# Nanobody design against the THUMP domain of Pseudomonas syringae pv. tomato tRNA sulfurtransferase

Target sequence: QGIRDRLSCMPGIANFLQVAEYPLGDMDDVVAKCKLHYADLLPGTMFSVRCKRAGRHDFSSMDVEKYVGSQLRMQCGAAGIELKKPDLVVRMEIRDQRLFVVHDQ

Starting nanobody, numbered sequentially: DVQLVESGGGSVQAGGSLRLSCAASGKTSIIKTMGWFRQAPGKEREGVAAGLVGYDITYYADSVKGRFTVSLDNAENTVYLQMNSLKPEDTALYYCAAVDRPLLRVLRPSNYDYWGQGTQVTVSS

Backbone model:
């Protein structure tokens, strides 16, 4: 599994994180990649989506967060979206034309 | 299997307004992203504005932000481009485009599969 062999120290983070790197596709591809890492964790949860961006894009982080949040809630059986104190944060970064799905464990 | 027909182009003085319409027909239920593009003589076709069908998510080229508004009417299978404060630099052939994917790179012409024939917008001083 390529994910476990890819450890990095990200800016502002004291511990290593599991990061899966992909080419940046369309919105449904972003949803699919998030599902690979989070689908089993989402049932029954109040969650949020956080997307950090680096580089120049036509879209905002909020556009990605809104679309991905809506699709994960519908497809993965989450209880709802909660921005203040979620049970789970689905984290990603989009850097130039690459997608990084970030998993704390 | 998706046809797009633009209308609403014409000539207008600088500072004026125009509203373009794009009617979609055929297998319109597959459309996930619609957008507007333009091409001036001697220039590359460029993205103007686009939106994701079914979501309140819209995108604009920097050159048109604050002046142009894209909106979608799902009941009419129609996308609109309201163009205000028009400048001579907005003179171009305007195209409607669509694709069956919810795009991230929405202002790239190569990402769209269905195209209209274009409607001319001419802005004079």
């Amino acid at each position: 599994q390529g994910i476990r062999d890819r450890l990095s120290c990200m800016p502002g983070i004291a511990n290593f994180l599991q990061v899966a790197e992909y080419p940046l596709g369309d919105m449904d591809d972003v949803v699919a990649k998030c599902k690979l890492h989070y689908a089993d964790l989402l049932p029954g949860t109040m969650f949020s989506v956080r997307c950090k961006r680096a580089g120049r894009h036509d879209f905002s982080s909020m556009d990605v967060e809104k679309y991905v949040g809506s699709q994960l809630r519908m497809q993965c059986g989450a209880a709802g979206i909660e921005l203040k104190k979620p049970d789970l944060v689905v984290r990603m970064e989009i850097r130039d034309q690459r997608l990084f799905v970030v998993h704390d464990q | 299997d998706v046809q797009l027909v633009e209308s609403g182009g014409g000539s207008v003085q600088a500072g004026g307004s125009l509203r373009l319409s794009c009617a979609a027909s055929g297998k319109t239920s597959i459309i996930k992203t619609m957008g507007w593009f333009r091409q001036a003589p001697g220039k590359e076709r460029e993205g103007v504005a686009a939106g994701l069908v079914g979501y309140d998510i819209t995108y604009y080229a920097d050159s048109v932000k604050g002046r142009f508004t894209v909106s979608l009417d799902n009941a009419e299978n129609t996308v609109y481009l309201q163009m205000n404060s028009l400048k001579p630099e907005d003179t171009a052939l305007y195209y409607c485009a669509a694709v069956d994917r919810p795009l991230l790179r929405v202002l790239r012409p190569s990402n769209y599969d269905y195209w209209g024939q274009g409607t001319q917008v001419t802005v004079s001083s």

All structures and binding effects here were computational predictions, with no experimental measurement behind them.

## Variant 1

The nanobody mutations were Leu52 to Glu and Leu103 to Asn, and the predicted hold on the target was looser. Leu52, in CDR2, had rested against target Met27 and Tyr67, which Leu103's CDR3 loop also approached, with Leu103 itself only grazing Asp26 and Met27. The variant could not be placed reliably. A carboxylate probably suited that hydrophobic surface poorly, though neither mutation was tested alone.

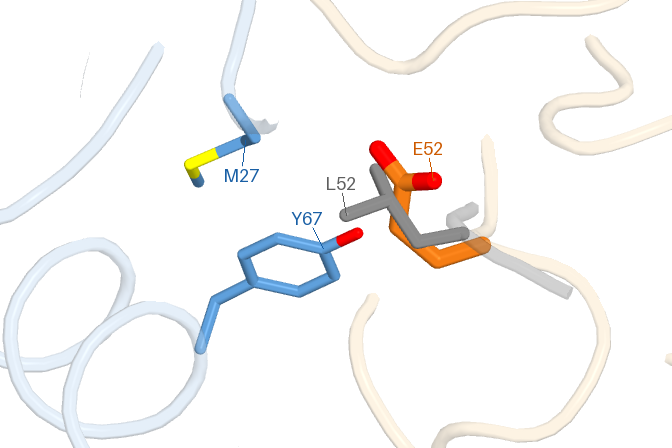
Leu52 to Glu near Met27 and Tyr67, overlaid on the earlier pose, with the old side chain gray, the new orange and target residues blue. The close-ups each come from a single predicted structure, whose polar contacts are dashed; the description keeps to bonds found in a majority of the models.

## Variant 2

Against the incumbent, still the starting design, Tyr55 to Leu with Arg101 to Asn was predicted to make a poorer binder. Tyr55 (CDR2) had leaned on target Tyr67 and hydrogen-bonded to Gln71, while Arg101 (CDR3) had formed a salt bridge with target Asp26. No trustworthy pose emerged, but leucine lacks the hydroxyl and asparagine the charge for those polar interactions.

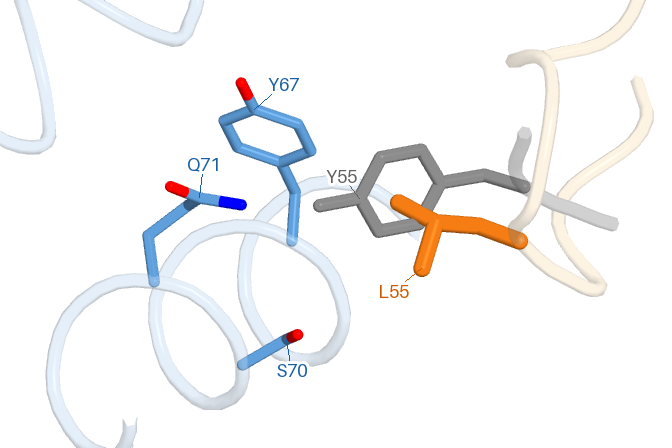
Tyr55 to Leu, with target Tyr67, Ser70 and Gln71.

## Variant 3

When Leu103 to Ala and Arg108 to Tyr were introduced, predicted binding weakened and the pose became uncertain. Neither CDR3 residue had engaged the target firmly, so the contacts did not explain the result.

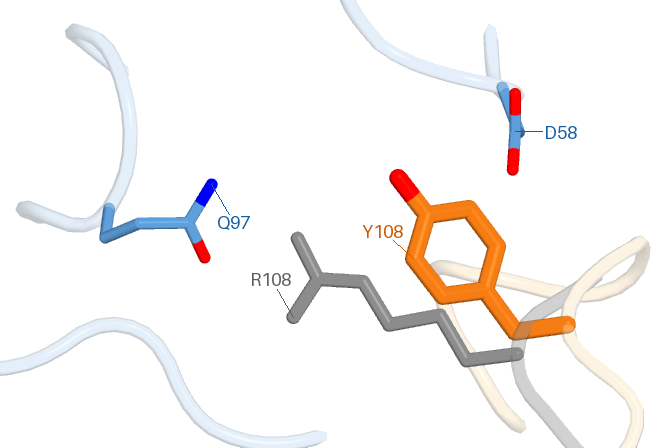
Arg108 to Tyr, with target Asp58 and Gln97.

## Variant 4

In a word, the prediction for Arg105 to Asn with Asp113 to Ala was better, and by a wide margin. Arg105 had hydrogen-bonded to target Gln97 and the Leu24 backbone; asparagine kept only the Gln97 bond. Next door, nanobody Val106 settled against target Asp58 and bonded to it through its backbone. The shorter side chain may have let CDR3 approach that loop, although position 113, without steady contact before or after, could have contributed indirectly. This variant became the incumbent.

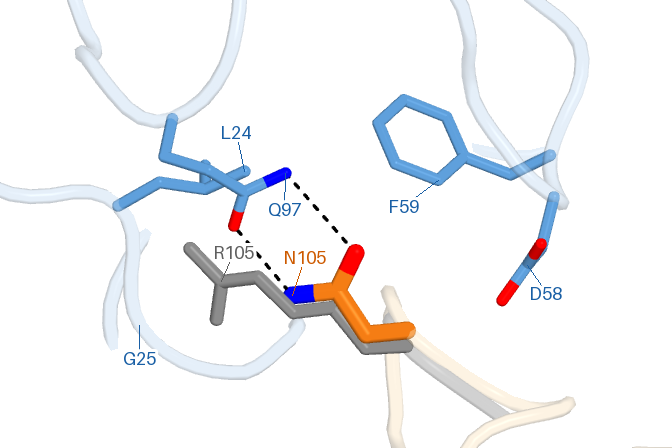
Arg105 to Asn, with target Leu24, Gly25, Asp58, Phe59 and Gln97.

## Variant 5

With Leu104 to Tyr and Val106 to Lys, the modelled interaction lost a great deal of strength. Leu104 had nestled among target Leu24, Asp26, Met27 and Phe59, and Val106 against Asp58. No dependable pose remained. Tyrosine may have been too bulky and polar for that largely hydrophobic site, but the lysine could also have been responsible.

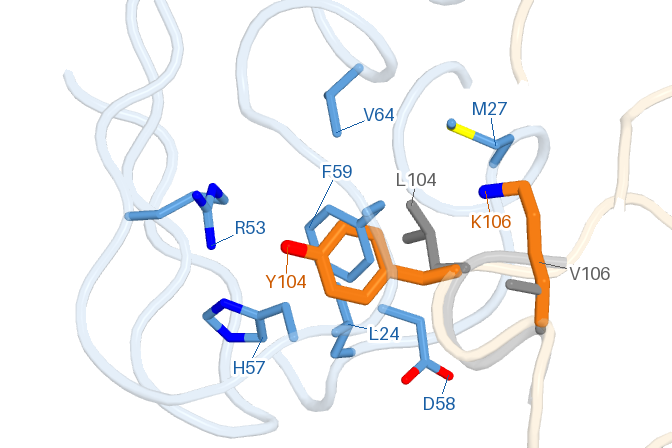
Leu104 to Tyr and Val106 to Lys, overlaid on the earlier pose, near target Leu24, Met27, Asp58 and Phe59.

## Variant 6

Changing Asp56 to Pro and Leu104 to Phe loosened the predicted grip. Position 56, in CDR2, only brushed target Lys66 either way. The phenylalanine kept target Leu24 and Met27 but exchanged Asp26 and Phe59 for His57, Val64 and Ile94. Nanobody residues 52, 57 and 106 gained contact with target Phe59, while the Asn105 bond to target Gln97 and Leu107's contact with target Asp58 disappeared. The ring seemed to fit only by rearranging its neighbours, though proline's share was unknown.

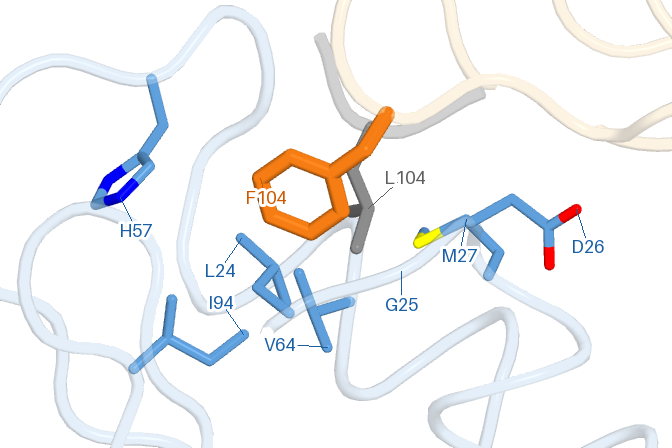
Leu104 to Phe, with target Leu24, Met27, His57, Val64 and Ile94.

## Variant 7

Relative to the incumbent, Tyr55 to Asn with Ile57 to Val was expected to bind less well. Asn55 still touched target Tyr67 but lost the Gln71 hydrogen bond, and Val57 kept target Asp63 but lost Lys66. Both shorter CDR2 side chains apparently lacked the reach to cover this helix.

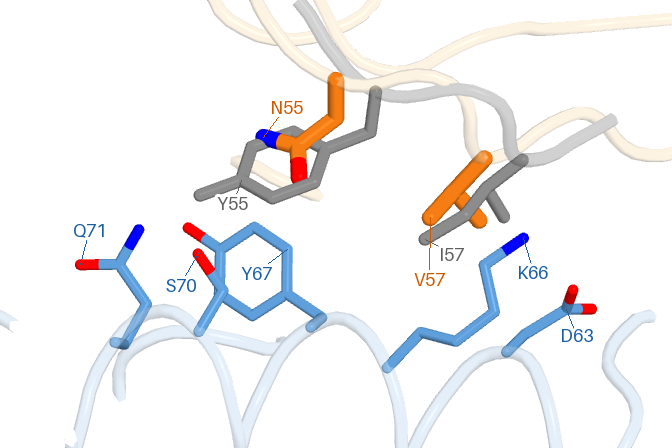
Tyr55 to Asn and Ile57 to Val, with target Asp63, Lys66, Tyr67 and Gln71.

## Variant 8

Introducing Tyr59 to Phe improved predicted binding. This CDR2 tyrosine had hydrogen-bonded to the target His57 backbone and lain against target Asp58 and Phe59. Without the hydroxyl, the ring contacted target Phe59 and Asp63, and nanobody Ile57 reached target Tyr67. Freeing the ring to repack was probably worth more than the hydrogen bond. The mutation was carried forward.

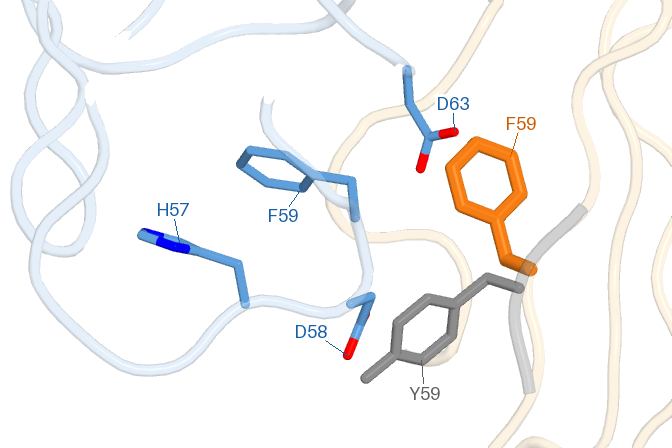
Tyr59 to Phe, with target His57, Asp58, Phe59 and Asp63.

## Variant 9

For Pro102 to Lys, the computed verdict was worse. This CDR3 proline had sat against target Met27, Asp28 and Tyr67, with a main-chain hydrogen bond to Met27. Lysine preserved that bond and added a salt bridge to Asp28 and a hydrogen bond to Tyr67, but nanobody Arg101 lost its bridge to target Asp26. Trading one ion pair for another perhaps failed to repay the added flexibility.

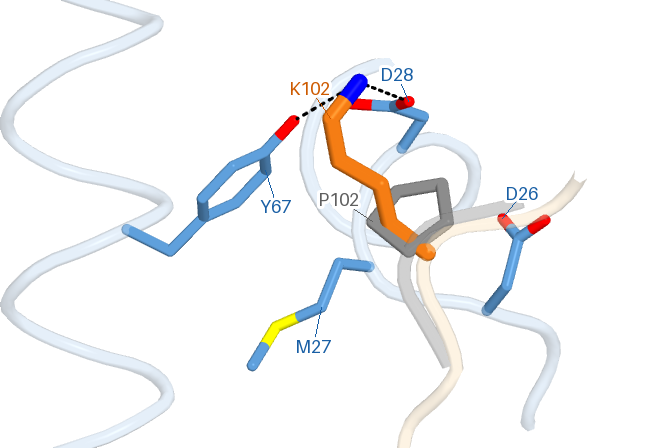
Pro102 to Lys, with target Asp26, Met27, Asp28 and Tyr67.

## Variant 10

The variant carrying Arg101 to Glu and Val106 to Ile lost much of the incumbent's predicted strength and had no credible pose. Glutamate put a negative charge where arginine had paired with target Asp26, making repulsion plausible. The isoleucine also altered a residue touching target Asp58, so the two effects could not be separated.

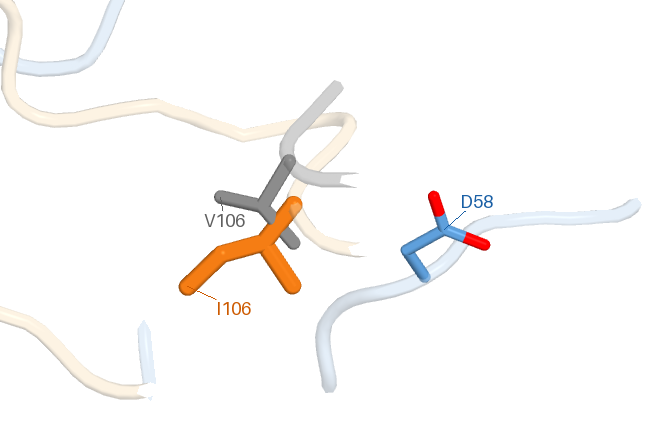
Val106 to Ile, with target Asp58.

## Variant 11

Here the mutation was Leu52 to Phe, and the modelled hold slackened. Both side chains touched target Met27 and Tyr67, so the contacts gave no explanation. The rigid ring may simply have fitted less comfortably.

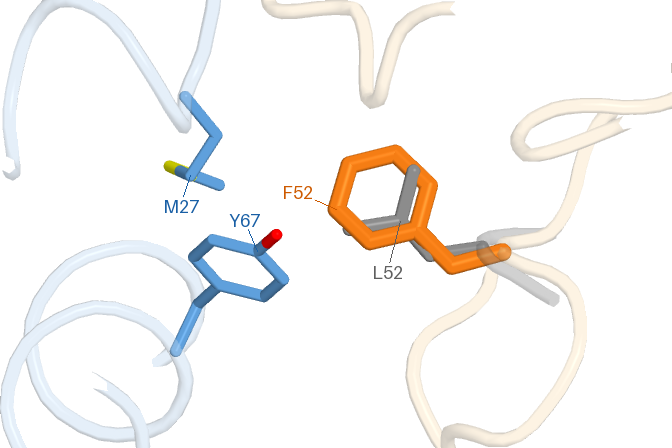
Leu52 to Phe, with target Met27 and Tyr67.

## Variant 12

Against the incumbent, Pro102 to Asn with Val106 to Leu was predicted to make a better binder. Asn102 retained the main-chain bond to target Met27 and the Tyr67 contact, and replaced proline's other packing with hydrogen bonds to Asp28 and Tyr67. Leu106 gave up valine's packing against target Asp58 but bonded to it backbone to backbone.

Nanobody Asn105 gained contact with target Phe59 and a bond to the Asp58 backbone. In CDR2, Phe59 shifted from target Asp63 to Asp58, Leu52 left target Met27, and Ile57 left target Lys66. The richer hydrogen bonding probably outweighed the lost packing, and both mutations entered the incumbent.

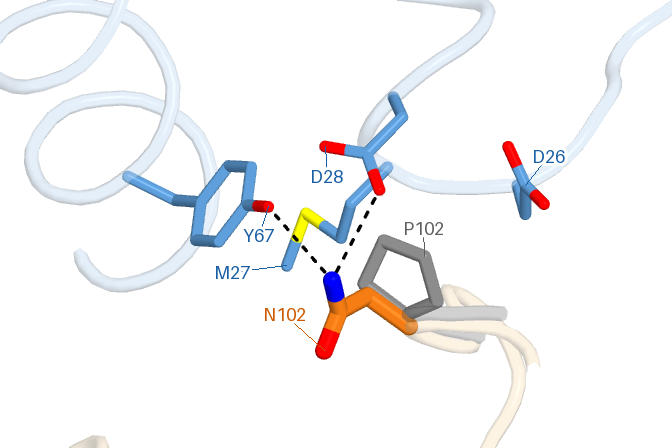
Pro102 to Asn, with target Asp26, Met27, Asp28 and Tyr67.

## Variant 13

When Arg108 to Ser was introduced, predicted binding was essentially unchanged. By now Arg108 formed a salt bridge with target Asp58 and a hydrogen bond to the Arg56 backbone, whereas serine merely skimmed Asp58. Those bonds may have barely repaid the cost of desolvating and ordering an arginine. The incumbent stayed.

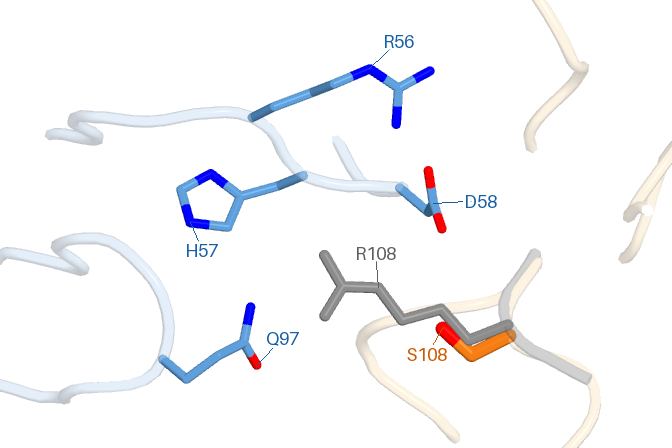
Arg108 to Ser, with target Arg56, His57, Asp58 and Gln97.

## Variant 14

Leu106 to Ala was, in a word, neutral in the prediction. Alanine hardly met target Asp58. Nanobody Asn105 lost its links to target Asp58 and Phe59, and Arg108 its bond to target Arg56. Perhaps in compensation, the Leu107 backbone bonded to target Asp58 and Leu52 regained target Met27. Leucine was retained.

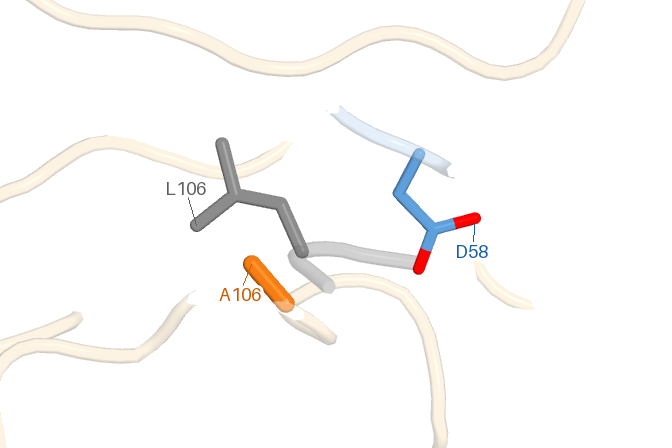
Leu106 to Ala, with target Asp58.

## Variant 15

With Asn105 to Lys, the computed interaction fell far below the incumbent's strength. Lysine kept the bond to target Gln97 but lay against Leu24, abandoning Asp58 and Phe59. The bonds from nanobody Leu106 to target Asp58 and from Arg108 to target Arg56 also broke. Like the original arginine, a long cationic side chain seemed to keep CDR3 from seating on this loop.

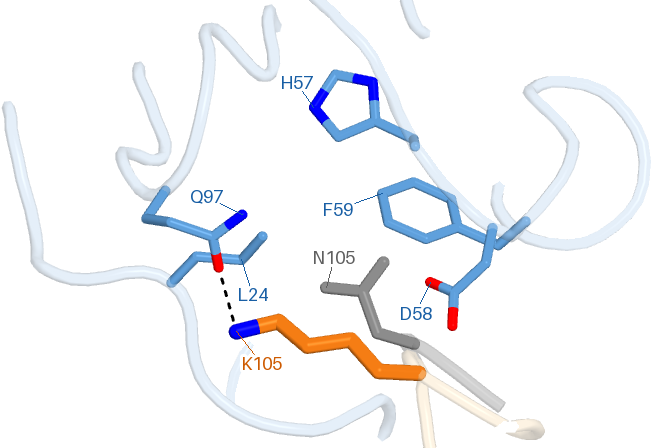
Asn105 to Lys, with target Leu24, His57, Asp58, Phe59 and Gln97.

## Variant 16

Changing Leu106 to Ile left the predicted hold looser. The main-chain bond to target Asp58 vanished, Asn105 and Arg108 lost the same contacts as with alanine, and Leu107 again bonded to Asp58. Nanobody Phe59 and Arg101 gained packing with target Asp63 and Asp26, respectively. These contacts did not explain why isoleucine fared worse than alanine.

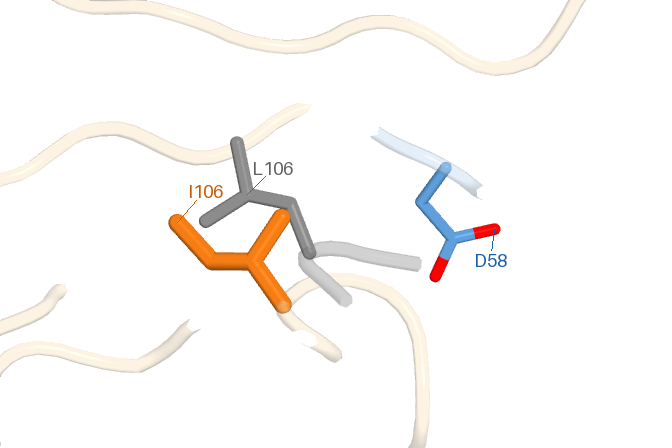
Leu106 to Ile, with target Asp58.

## Variant 17

Compared with the incumbent, Asn102 to Leu with Leu104 to Met was expected to be a far poorer binder. Leu102 kept the main-chain bond and touched target Met27 and Tyr67, but could not hydrogen-bond to Asp28 or Tyr67. Met104 kept all of leucine's partners and added target Val30.

Despite some gains elsewhere, nanobody Leu52 and Ile57 both left target Tyr67, and Asn105 lost its bond to target Asp58. The missing polar bonds were a plausible cause, though methionine could have shared responsibility.

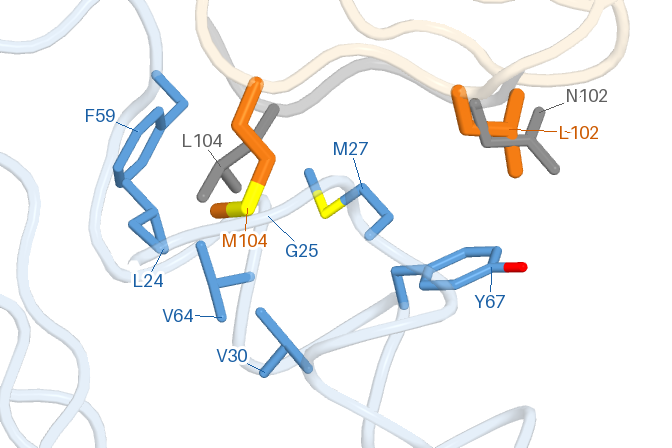
Asn102 to Leu and Leu104 to Met, with target Leu24, Met27, Val30, Phe59 and Tyr67.

## Variant 18

Introducing Leu107 to Ser weakened predicted binding sharply. Leucine had lain against target Asp58, whereas serine made no lasting contact. Nanobody Asn105 and Leu106 also lost their bonds to Asp58, and Asn105 came away from target Phe59. Leu107 therefore seemed to brace this whole stretch of CDR3.

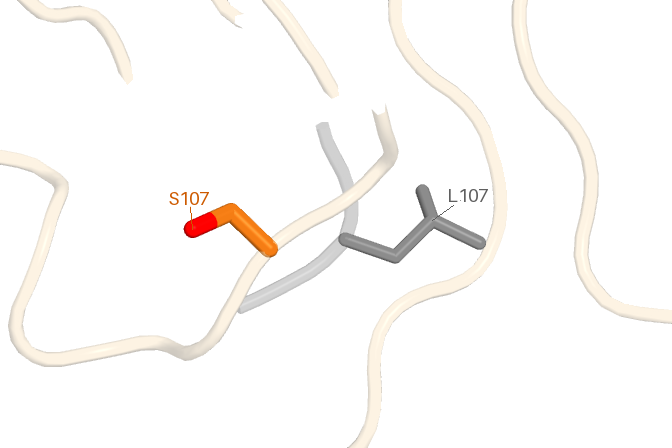
Leu107 to Ser, with the earlier binder overlaid on the new pose.

## What this target wanted from a binder

The best design was variant 12, which combined Tyr59 to Phe, Pro102 to Asn, Arg105 to Asn, Val106 to Leu and Asp113 to Ala. It was predicted to bind far better than the starting nanobody, with a confidently modelled interface.

Final sequence: DVQLVESGGGSVQAGGSLRLSCAASGKTSIIKTMGWFRQAPGKEREGVAAGLVGYDITFYADSVKGRFTVSLDNAENTVYLQMNSLKPEDTALYYCAAVDRNLLNLLRPSNYAYWGQGTQVTVSS

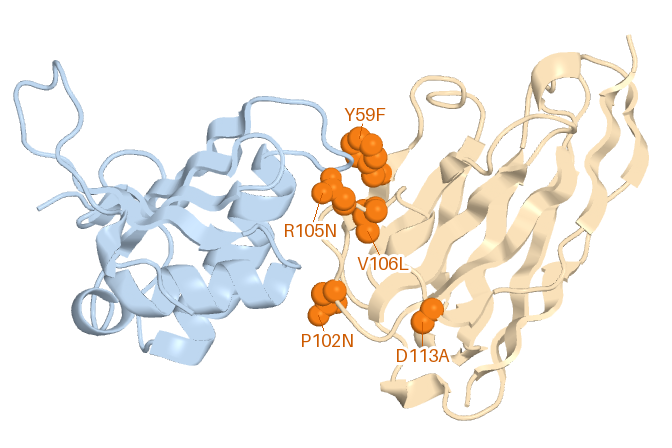
The final complex, with the target pale blue, the nanobody pale orange and side chains differing from the start as orange spheres.

In CDR2, the predictions favored Leu52, Tyr55 and Ile57 gathered around target Tyr67, with Tyr55 reaching Gln71, and a hydroxyl-free ring at nanobody position 59 against target Phe59.

In CDR3, they favored a positive charge at 101 facing target Asp26, a compact amide at 102 for Asp28 and Tyr67, and leucine at 104 among target Leu24, Met27 and Phe59, although these preferences rested partly on paired mutations. Single mutations most clearly supported Asn105 and the hydrophobic Leu107, which held the loop against target Asp58. Position 106 worked through its backbone and tolerated alanine, while Arg108's salt bridge appeared dispensable.

The predictions argued against lysine at 102 or 105, phenylalanine at 52, isoleucine at 106 and serine at 107, and less directly against aromatics at 104, an acid at 101 and shorter side chains at 55 and 57.